Antibody mutations against ribosomal protein uS19

The target is bacterial uS19, a protein of the small ribosomal subunit. The site spans several strands, their neighbouring loops and short helical segments, and the binder is an antibody Fv.

Target sequence: MARSIKKGPFADDHLKKKVEAQSGSEKKQVIKTWSRRSTIFPDFIGHTFAVYDGRKHVPVFVTEDMVGHKLGEFAPTRTFKGHAADDKKTRR

Starting design: VH: QVQLVQSGAEVKKPGASVKVSCKASGYTFTDLIANWMRQAPGQGLEWMGWIFAFNGYTTYADKFQGRVTFTLDTSISTAYMELSRLRSDDTAVYYCARLGLYGWNDDYWGQGTLVTVSS VL: DVVMTQSPLSLPVTLGQPASISCRSSQSRLQQPARSLRHWYLQKPGQSPQLLIYLVSKRYSGVPDRFSGSGSGTDFTLKISRVEAEDVGVYYCMQNLQQSLTFGQGTKLEIK

Here is the predicted structure of the unmutated complex.
Amino acid sequence: MARSIKKGPFADDHLKKKVEAQSGSEKKQVIKTWSRRSTIFPDFIGHTFAVYDGRKHVPVFVTEDMVGHKLGEFAPTRTFKGHAADDKKTRR
Amino acid sequence: QVQLVQSGAEVKKPGASVKVSCKASGYTFTDLIANWMRQAPGQGLEWMGWIFAFNGYTTYADKFQGRVTFTLDTSISTAYMELSRLRSDDTAVYYCARLGLYGWNDDYWGQGTLVTVSS
Amino acid sequence: DVVMTQSPLSLPVTLGQPASISCRSSQSRLQQPARSLRHWYLQKPGQSPQLLIYLVSKRYSGVPDRFSGSGSGTDFTLKISRVEAEDVGVYYCMQNLQQSLTFGQGTKLEIK
Repeated sequence: MARSIKKGPFADDHLKKKVEAQSGSEKKQVIKTWSRRSTIFPDFIGHTFAVYDGRKHVPVFVTEDMVGHKLGEFAPTRTFKGHAADDKKTRR
Repeated sequence: QVQLVQSGAEVKKPGASVKVSCKASGYTFTDLIANWMRQAPGQGLEWMGWIFAFNGYTTYADKFQGRVTFTLDTSISTAYMELSRLRSDDTAVYYCARLGLYGWNDDYWGQGTLVTVSS
Repeated sequence: DVVMTQSPLSLPVTLGQPASISCRSSQSRLQQPARSLRHWYLQKPGQSPQLLIYLVSKRYSGVPDRFSGSGSGTDFTLKISRVEAEDVGVYYCMQNLQQSLTFGQGTKLEIK
């Protein structure tokens, strides 16, 4: 059965647990995650996530304006550098 | 409590390299996103790139790609910036910073390192 | 390749008077996260830069309430309601896109 596109925001449970475990902490550790699909909830604000970009984990510090977006939006994937293609185009 | 302490001023000749250190203390080093900036005399701030101490991931500003290298020594909580093939217009104060753009008292800059490239 | 353009570049002000500095991003289509990651720094003479305003309008810890920020679209503004002698220095706008940063050219505020 296909899921409705109106289904509410999603965050992996292990990610939510890690955030909760350090929400009251004075010193927050970086949270390593592969969960690019997780929605950024308000309680994620002030945490730094190391988000996988297909090669390495990229740091993403969560701010108020990022709430509702997906973590992966701030760690864009790149499998090919465009420099070689751009060089060929600039020969005009 | 949080401090970024940079190495001292350097005088270099054109064509040489310089390596500036930035020692972090007062928080977990692997959480550091070390941004590097420079400021030529009488000029504005120029971003050079950053290194993530968590895993060594780097991003270089296009202008410096191929001339700058960021490295780490986690055993002494230190980040490094090396700039090669120096020219006179590389004379500047170089800063490392942990940018606290997201609240709390997270914005910390090193004291700056003057690098003079003299012909 | 985002360029941040500040205006004015030189700002002489009489003590106690208001001051306003604007900054415009050259990126014609700013996504919501990119628009919100815009900040103001002050570099006082002989010092490292210090954060004043983050996320367009939020004052950093210890920044007096005479400093305020606002913004819409590609433009954002720093205002000082009453300039004091300690406000002298160079003001920089900055845009942080998580993967890169861009500073404006700087605005030198002086007491005339």

Binder residues are marked HC (heavy chain) or LC (light chain), and unmarked residues belong to the target. Numbering is sequential along each chain. All structures and outcomes here are computed predictions, not laboratory measurements. Each trial mutates the baseline, meaning the best design so far, and is compared with it.

Trial 1. Q: In CDR-H2, HC Phe52 rests against Val30, Ala50 and Pro59, and HC Tyr57 against Lys56 and Val58. What follows from changing HC phenylalanine 52 to tyrosine and HC tyrosine 57 to asparagine? A: The variant ranks far lower and is discarded. It has no reliable pose. An added hydroxyl may suit the nonpolar patch poorly, but the two mutations cannot be separated.

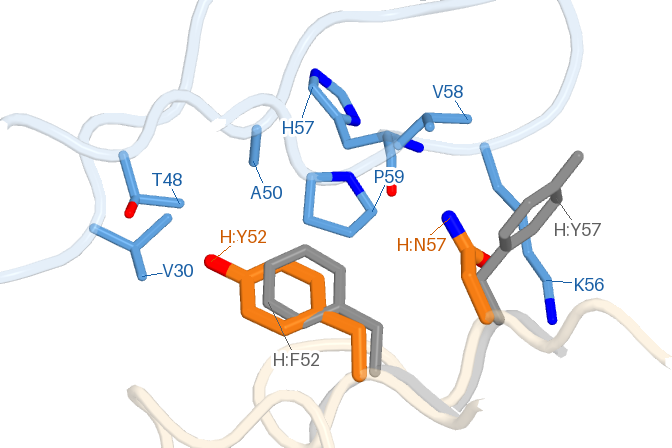
HC phenylalanine 52 to tyrosine and tyrosine 57 to asparagine, overlaid on the earlier pose near Val30, Lys56 and Pro59, with old side chains gray, new ones orange and target residues blue. Only one of the repeated predictions is pictured each time, with dashes for its possible hydrogen bonds; a bond that most other predictions lack is treated as absent in the text.

Trial 2. Q: HC Tyr102 in CDR-H3 lies against Phe61. How does HC tyrosine 102 to serine fare? A: Computed binding is about the same, and the baseline stays. Serine makes no lasting contact, suggesting that this aromatic pairing contributes little.

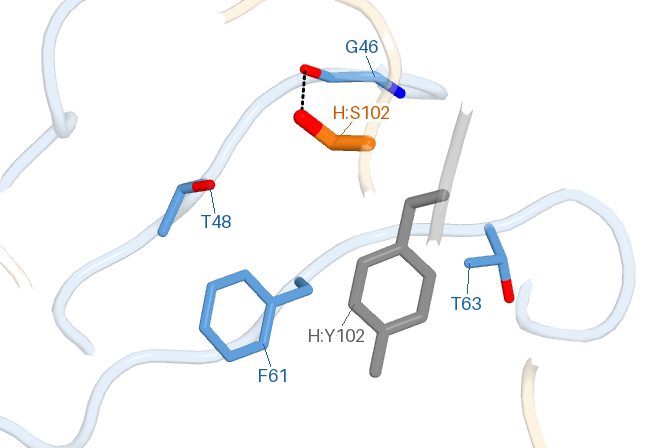
HC tyrosine 102 to serine, with Gly46, Thr48 and Phe61.

Trial 3. Q: HC Tyr57 contacts Lys56 and Val58, while LC Gln32 in CDR-L1 grazes Asp65. What about HC tyrosine 57 to glutamate with LC glutamine 32 to asparagine? A: The rank hardly moves, so neither is kept. HC Glu57 retains only Lys56, HC Thr58 gains a backbone hydrogen bond to that lysine, and LC Asn32 still grazes Asp65. The new bond may offset the lost packing.

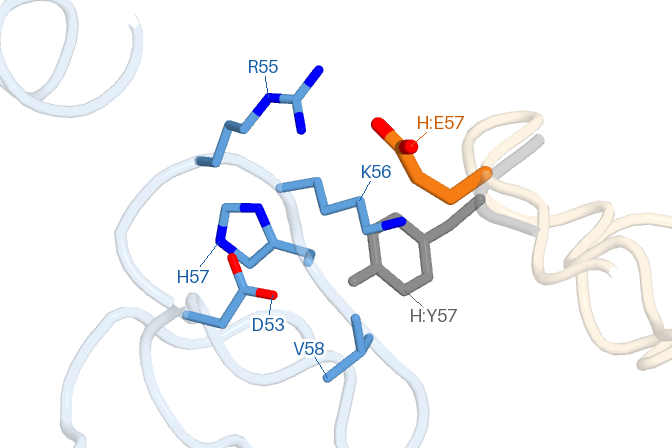
HC tyrosine 57 to glutamate, with Lys56 and Val58.

Trial 4. Q: HC Phe52 covers Val30, Ala50 and Pro59, and LC Lys58 in CDR-L2 forms a salt bridge with Glu64. What do HC phenylalanine 52 to leucine and LC lysine 58 to arginine do? A: This is expected to be a far weaker binder, and the baseline stands. Its placement is uncertain. Since arginine preserves the charge, losing the flat ring is the likelier cause.

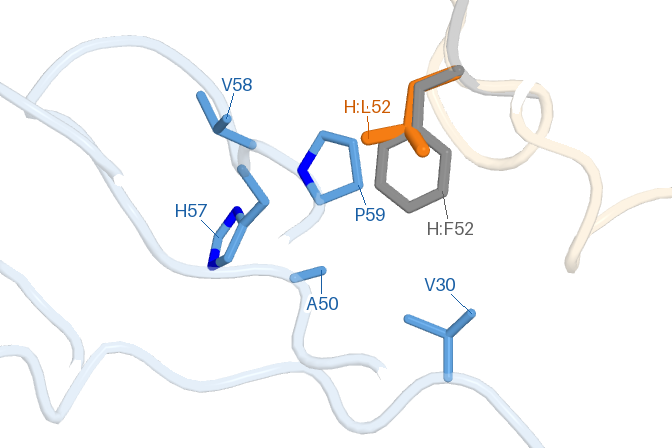
HC phenylalanine 52 to leucine, overlaid on the earlier pose near Val30, Ala50 and Pro59.

Trial 5. Q: HC Phe54 in CDR-H2 contacts Val30, Lys32 and Ala50, and HC Tyr102 contacts Phe61. In CDR-L1, LC Gln31 and LC Arg35 have no regular partner. What comes of combining HC phenylalanine 54 to leucine, HC tyrosine 102 to threonine, LC glutamine 31 to lysine and LC arginine 35 to lysine? A: Computed binding goes up, and all four enter the baseline. HC Leu54 only brushes Ala50, HC Thr102 keeps Phe61, LC Lys31 stays free, and LC Lys35 makes a backbone hydrogen bond to Asp65. The pose shifts, bringing HC Asn55 against Lys56, LC Gln32 against Phe74 and LC Pro33 against Asp65. This resettling may explain the gain, though no single mutation can claim it.

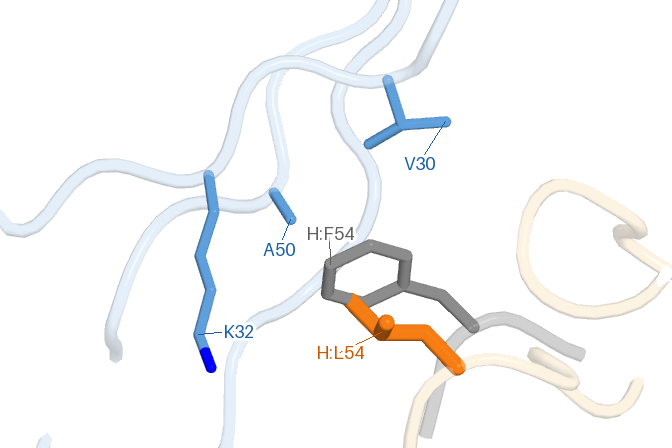
HC phenylalanine 54 to leucine, with Val30, Lys32 and Ala50.

Trial 6. Q: HC Phe52 occupies its nonpolar patch, and LC Pro33 meets Asp65, Met66, His69 and Phe74. LC Ser36 hydrogen-bonds to Thr63 and Asp65, while LC Gln98 in CDR-L3 touches Val60 and Phe74 and bonds to the Phe61 backbone. What results from HC phenylalanine 52 to valine, LC proline 33 to glutamine, LC serine 36 to alanine and LC glutamine 98 to isoleucine? A: The design is far inferior by the score and is dropped. No dependable pose emerges. Lost ring packing and lost side-chain hydrogen bonds could both contribute.

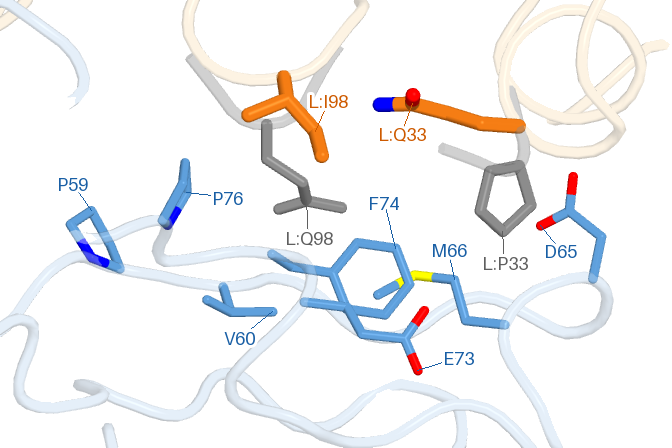
LC proline 33 to glutamine and glutamine 98 to isoleucine, overlaid on the earlier pose near Val60, Asp65 and Phe74.

Trial 7. Q: HC Trp50 and HC Phe52 share Pro59, LC Pro33 lies against the helical patch around Phe74, and LC Leu37 touches Phe61 and Thr63. How does the design respond to HC tryptophan 50 to tyrosine, HC phenylalanine 52 to tryptophan, LC proline 33 to isoleucine and LC leucine 37 to glutamine? A: Computed binding goes down sharply, leaving the baseline unchanged. The new contacts cannot be trusted. Tryptophan may be too bulky at HC position 52, but three other packing residues change with it.

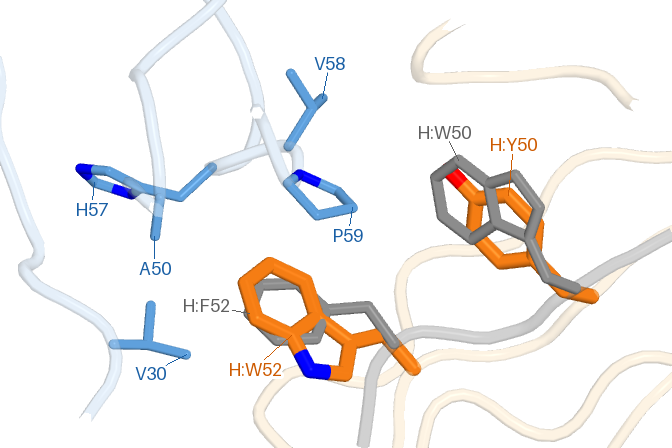
HC phenylalanine 52 to tryptophan and tryptophan 50 to tyrosine, with Val30, Ala50 and Pro59.

Trial 8. Q: HC Thr102 sits against Phe61. Where does HC threonine 102 to serine rank? A: It ranks about level and is not adopted. The pose shifts, serine skims Gly46 and Phe61, and LC Leu37 leaves Phe61. Again, side-chain size seems to matter little here.

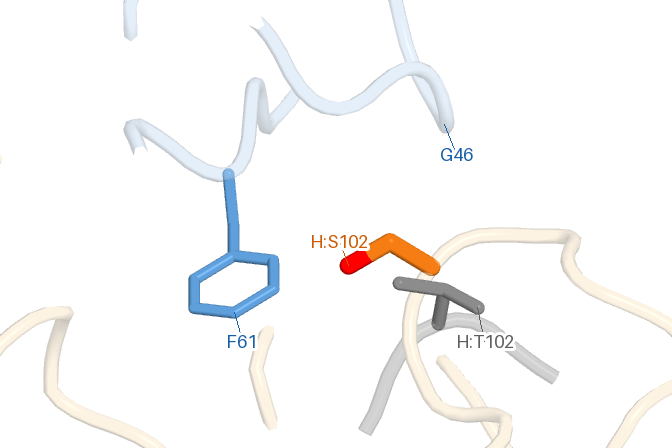
HC threonine 102 to serine, with Gly46 and Phe61.

Trial 9. Q: HC Asn55 in CDR-H2 touches Lys56 and has backbone hydrogen bonds with it and His57. LC Ser36 bonds to Thr63 and Asp65. What is the effect of HC asparagine 55 to serine with LC serine 36 to proline? A: The result is expected to be a far stronger binder and becomes the baseline. HC Ser55 keeps the His57 backbone bond and packs against that residue, as does HC Phe52. HC Leu54 reaches Lys32, and HC Gly56 gains a backbone bond to Lys56. LC Pro36 has no stable contact, LC Gln32 leaves Phe74, and LC Pro33 leaves Asp65. The smaller serine may let CDR-H2 settle closer, and proline may stiffen CDR-L1, but their shares are unknown.

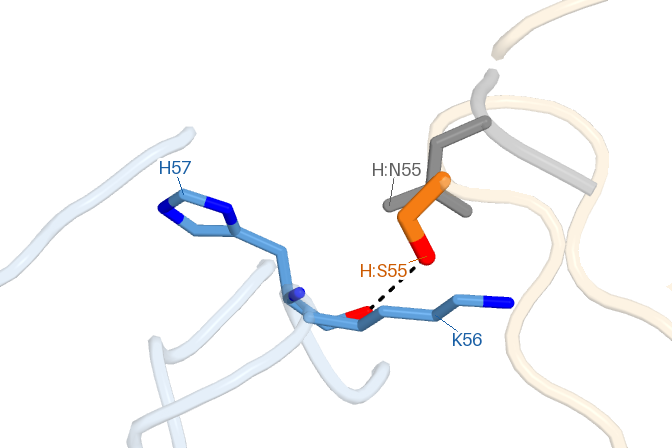
HC asparagine 55 to serine, with Lys56 and His57.

Trial 10. Q: HC Asp31 in CDR-H1 contacts Gln29 and Val30 and hydrogen-bonds to the Val30 backbone. LC Asn96 in CDR-L3 just reaches Phe61. What happens with HC aspartate 31 to glycine and LC asparagine 96 to glycine? A: The pair ranks lower and is set aside. HC Gly31 only grazes Val30 and LC Gly96 has no steady partner, although HC Leu101 gains Phe61. The lost hydrogen bond and more flexible loops are plausible costs.

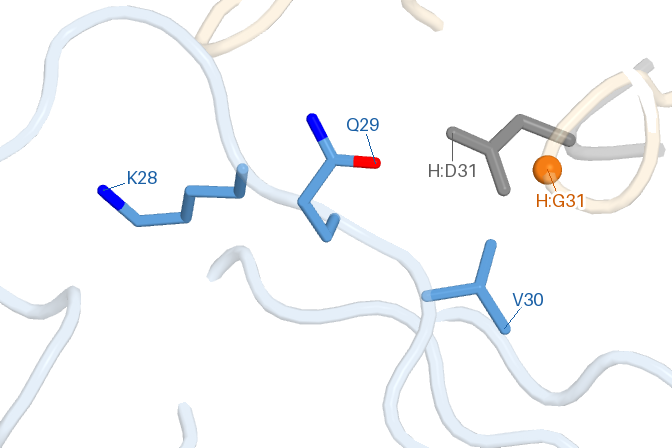
HC aspartate 31 to glycine, with Lys28, Gln29 and Val30.

Trial 11. Q: HC Asn105 in CDR-H3 has no consistent target contact. What does HC asparagine 105 to tyrosine do? A: It is superior by the score and joins the baseline. Tyrosine has no consistent contact either, but the pose shifts. HC Leu101 now meets Gln29 and Val30 and makes a backbone hydrogen bond to Thr48, while HC Thr102 leaves Phe61, LC Leu37 leaves Thr63 and LC Gln98 leaves Val60. The benefit appears indirect, perhaps through reshaping CDR-H3.

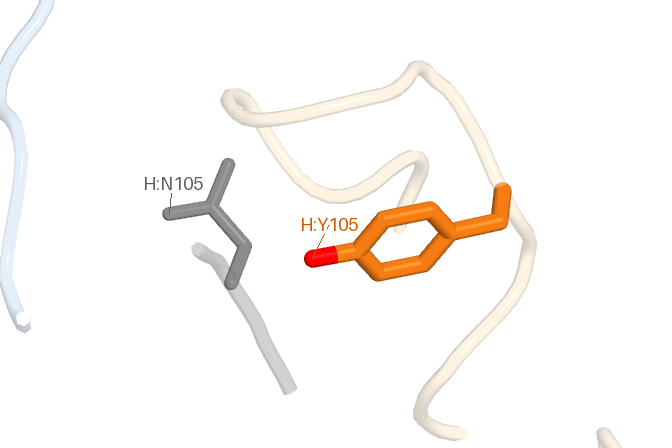
HC asparagine 105 to tyrosine, with the old binder overlaid on the new pose and no target residue near enough to draw.

Trial 12. Q: HC Trp50 rests on Pro59, and LC Leu37 on Phe61. How do HC tryptophan 50 to methionine and LC leucine 37 to tryptophan fare? A: Computed binding goes down, so neither is retained. HC Met50 scarcely reaches Pro59, and LC Trp37 lies against Thr63 instead of Phe61. LC Gln99 gains Val58 and a bond to the Pro59 backbone, but LC Gln98 loses its Phe61 packing and LC Ala34 its backbone bond to Asp65. Poorer coverage of Pro59 and Phe61 may outweigh the gains.

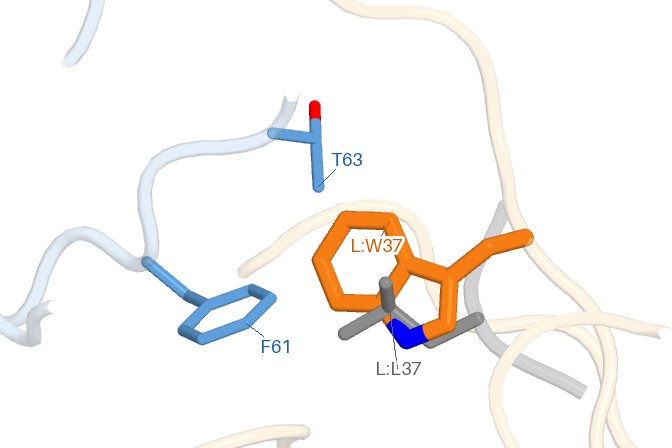
LC leucine 37 to tryptophan, with Phe61 and Thr63.

Trial 13. Q: HC Ser55 touches His57 and bonds to its backbone, whereas LC Arg38 in CDR-L1 has no regular partner. What about HC serine 55 to aspartate with LC arginine 38 to proline? A: The variant is expected to be a weaker binder, and the baseline holds. HC Asp55 keeps those contacts, adding Lys56 and another bond to His57, which HC Leu54 also reaches. LC Leu37 trades Phe61 for Thr63, and LC Ala34 loses its Asp65 bond. Proline may distort CDR-L1, or burying the aspartate's charge may cost more than its contacts repay.

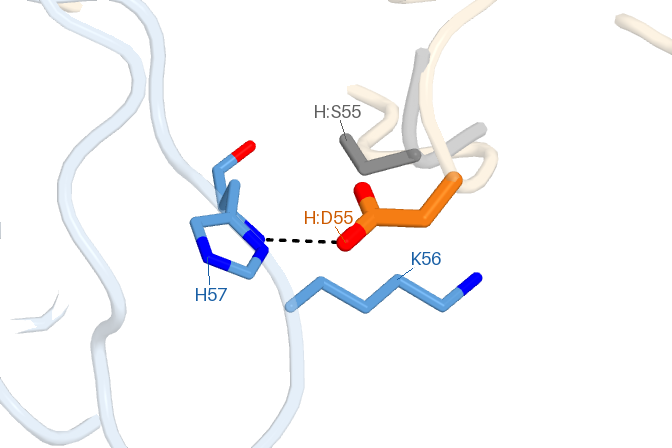
HC serine 55 to aspartate, with Lys56 and His57.

Trial 14. Q: LC Lys35 forms a salt bridge with Glu64 and meets Asp65 through packing and a backbone bond. What follows from LC lysine 35 to arginine? A: The two are comparable by the score, and lysine stays. Arginine keeps both Asp65 contacts without the salt bridge, and LC Pro33 loses His69. Neither lost contact seems decisive.

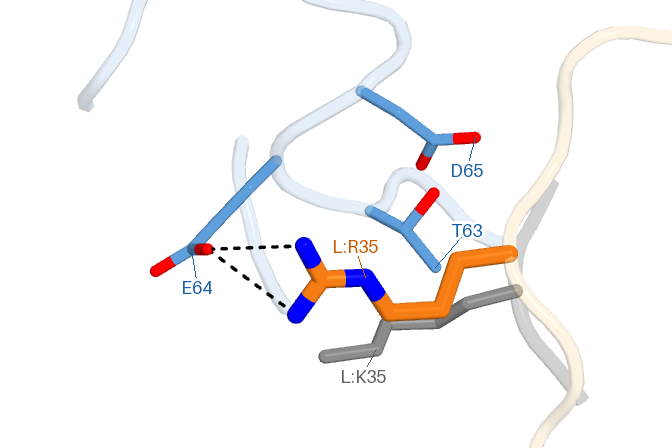
LC lysine 35 to arginine, with Thr63, Glu64 and Asp65.

Trial 15. Q: HC Leu101 fits against Gln29, Val30 and Thr48, with a backbone bond to Thr48. Where does HC leucine 101 to phenylalanine rank? A: It ranks lower, so leucine remains. Phenylalanine gives up those contacts and merely brushes Phe61. HC Thr102 also loses Lys28, and LC Ala34 its Asp65 bond. The rigid ring probably cannot fit where the branched chain does.

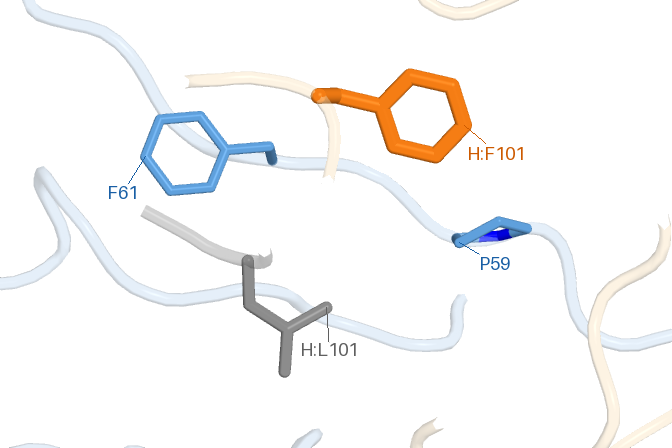
HC leucine 101 to phenylalanine near Pro59 and Phe61, with the old binder overlaid on the new pose.

Trial 16. Q: HC Gly56 in CDR-H2 makes a backbone hydrogen bond to the target's Lys56. What is the effect of HC glycine 56 to arginine? A: Computed binding is essentially unchanged, and the baseline keeps glycine. The bond survives, presumably because it needs no particular side chain. LC Ala34 loses its Asp65 bond here too, so that loss alone is unlikely to explain the earlier declines.

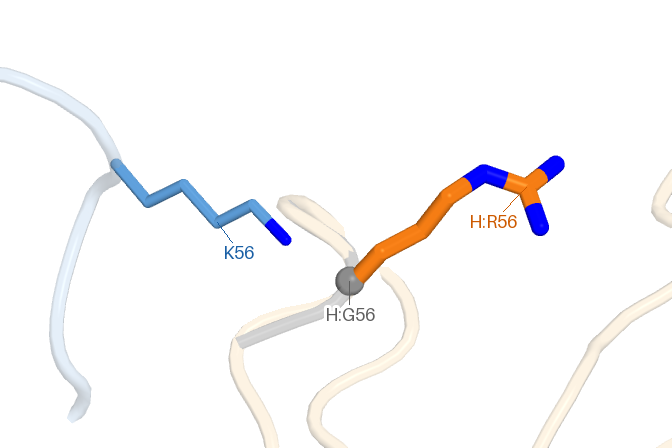
HC glycine 56 to arginine, with the target's Lys56.

Trial 17. Q: HC Phe52 still covers Val30, Ala50 and Pro59. How does HC phenylalanine 52 to lysine fare? A: It is far inferior by the score and is not kept. No trustworthy pose results, and here one mutation is responsible. A flexible, charged chain probably suits this nonpolar patch poorly. Variants carrying tyrosine, leucine, valine or tryptophan here also rank far lower, suggesting a need for phenylalanine's particular shape, although each includes other mutations.

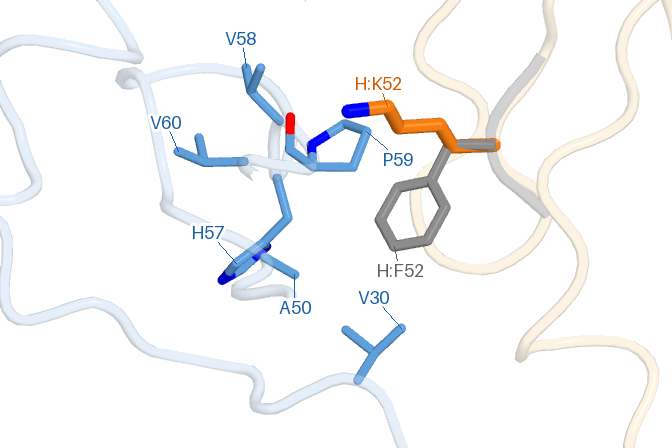
HC phenylalanine 52 to lysine, overlaid on the earlier pose near Val30, Ala50 and Pro59.

The best design is the baseline from trial 11, which ranks far higher than the start. It carries HC Leu54, Ser55, Thr102 and Tyr105, together with LC Lys31, Lys35 and Pro36, and its interface is predicted with confidence.

Final design: VH: QVQLVQSGAEVKKPGASVKVSCKASGYTFTDLIANWMRQAPGQGLEWMGWIFALSGYTTYADKFQGRVTFTLDTSISTAYMELSRLRSDDTAVYYCARLGLTGWYDDYWGQGTLVTVSS VL: DVVMTQSPLSLPVTLGQPASISCRSSQSRLKQPAKPLRHWYLQKPGQSPQLLIYLVSKRYSGVPDRFSGSGSGTDFTLKISRVEAEDVGVYYCMQNLQQSLTFGQGTKLEIK

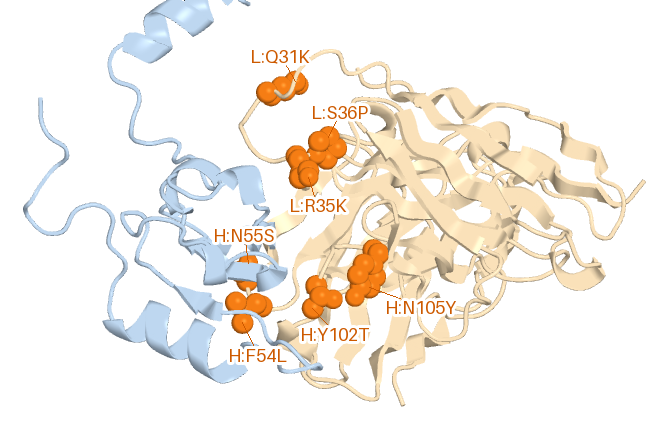
The whole final complex, with the target pale blue, the binder pale orange and side chains that differ from the start as orange spheres.

The predictions favor closely fitted nonpolar side chains over the target's strands. The clearest preference is phenylalanine at HC position 52, against Val30, Ala50 and Pro59, followed by branched leucine at HC position 101, against Gln29, Val30 and Thr48. HC Trp50 on Pro59, LC Leu37 on Phe61 and HC Asp31 at the Val30 backbone also seem worth keeping, though that evidence comes from combined mutations. HC Trp104 spans Thr48, Pro59, Val60 and Phe61, but its importance is untested.

Around this core, the favored design makes hydrogen bonds to the target's backbone, from small, polar HC Ser55 to His57 and from LC Gln98 to Phe61, while LC Pro33 covers His69 and Phe74. Residues that may shape the loops count too: HC Tyr105 is favored on its own, and LC Pro36 together with HC Ser55. HC positions 56 and 102 and LC position 35 tolerate the substitutions tried. The predictions argue against replacing HC Phe52, putting phenylalanine at HC position 101, or accepting extra polar contacts at the expense of packing around Pro59 and Phe61.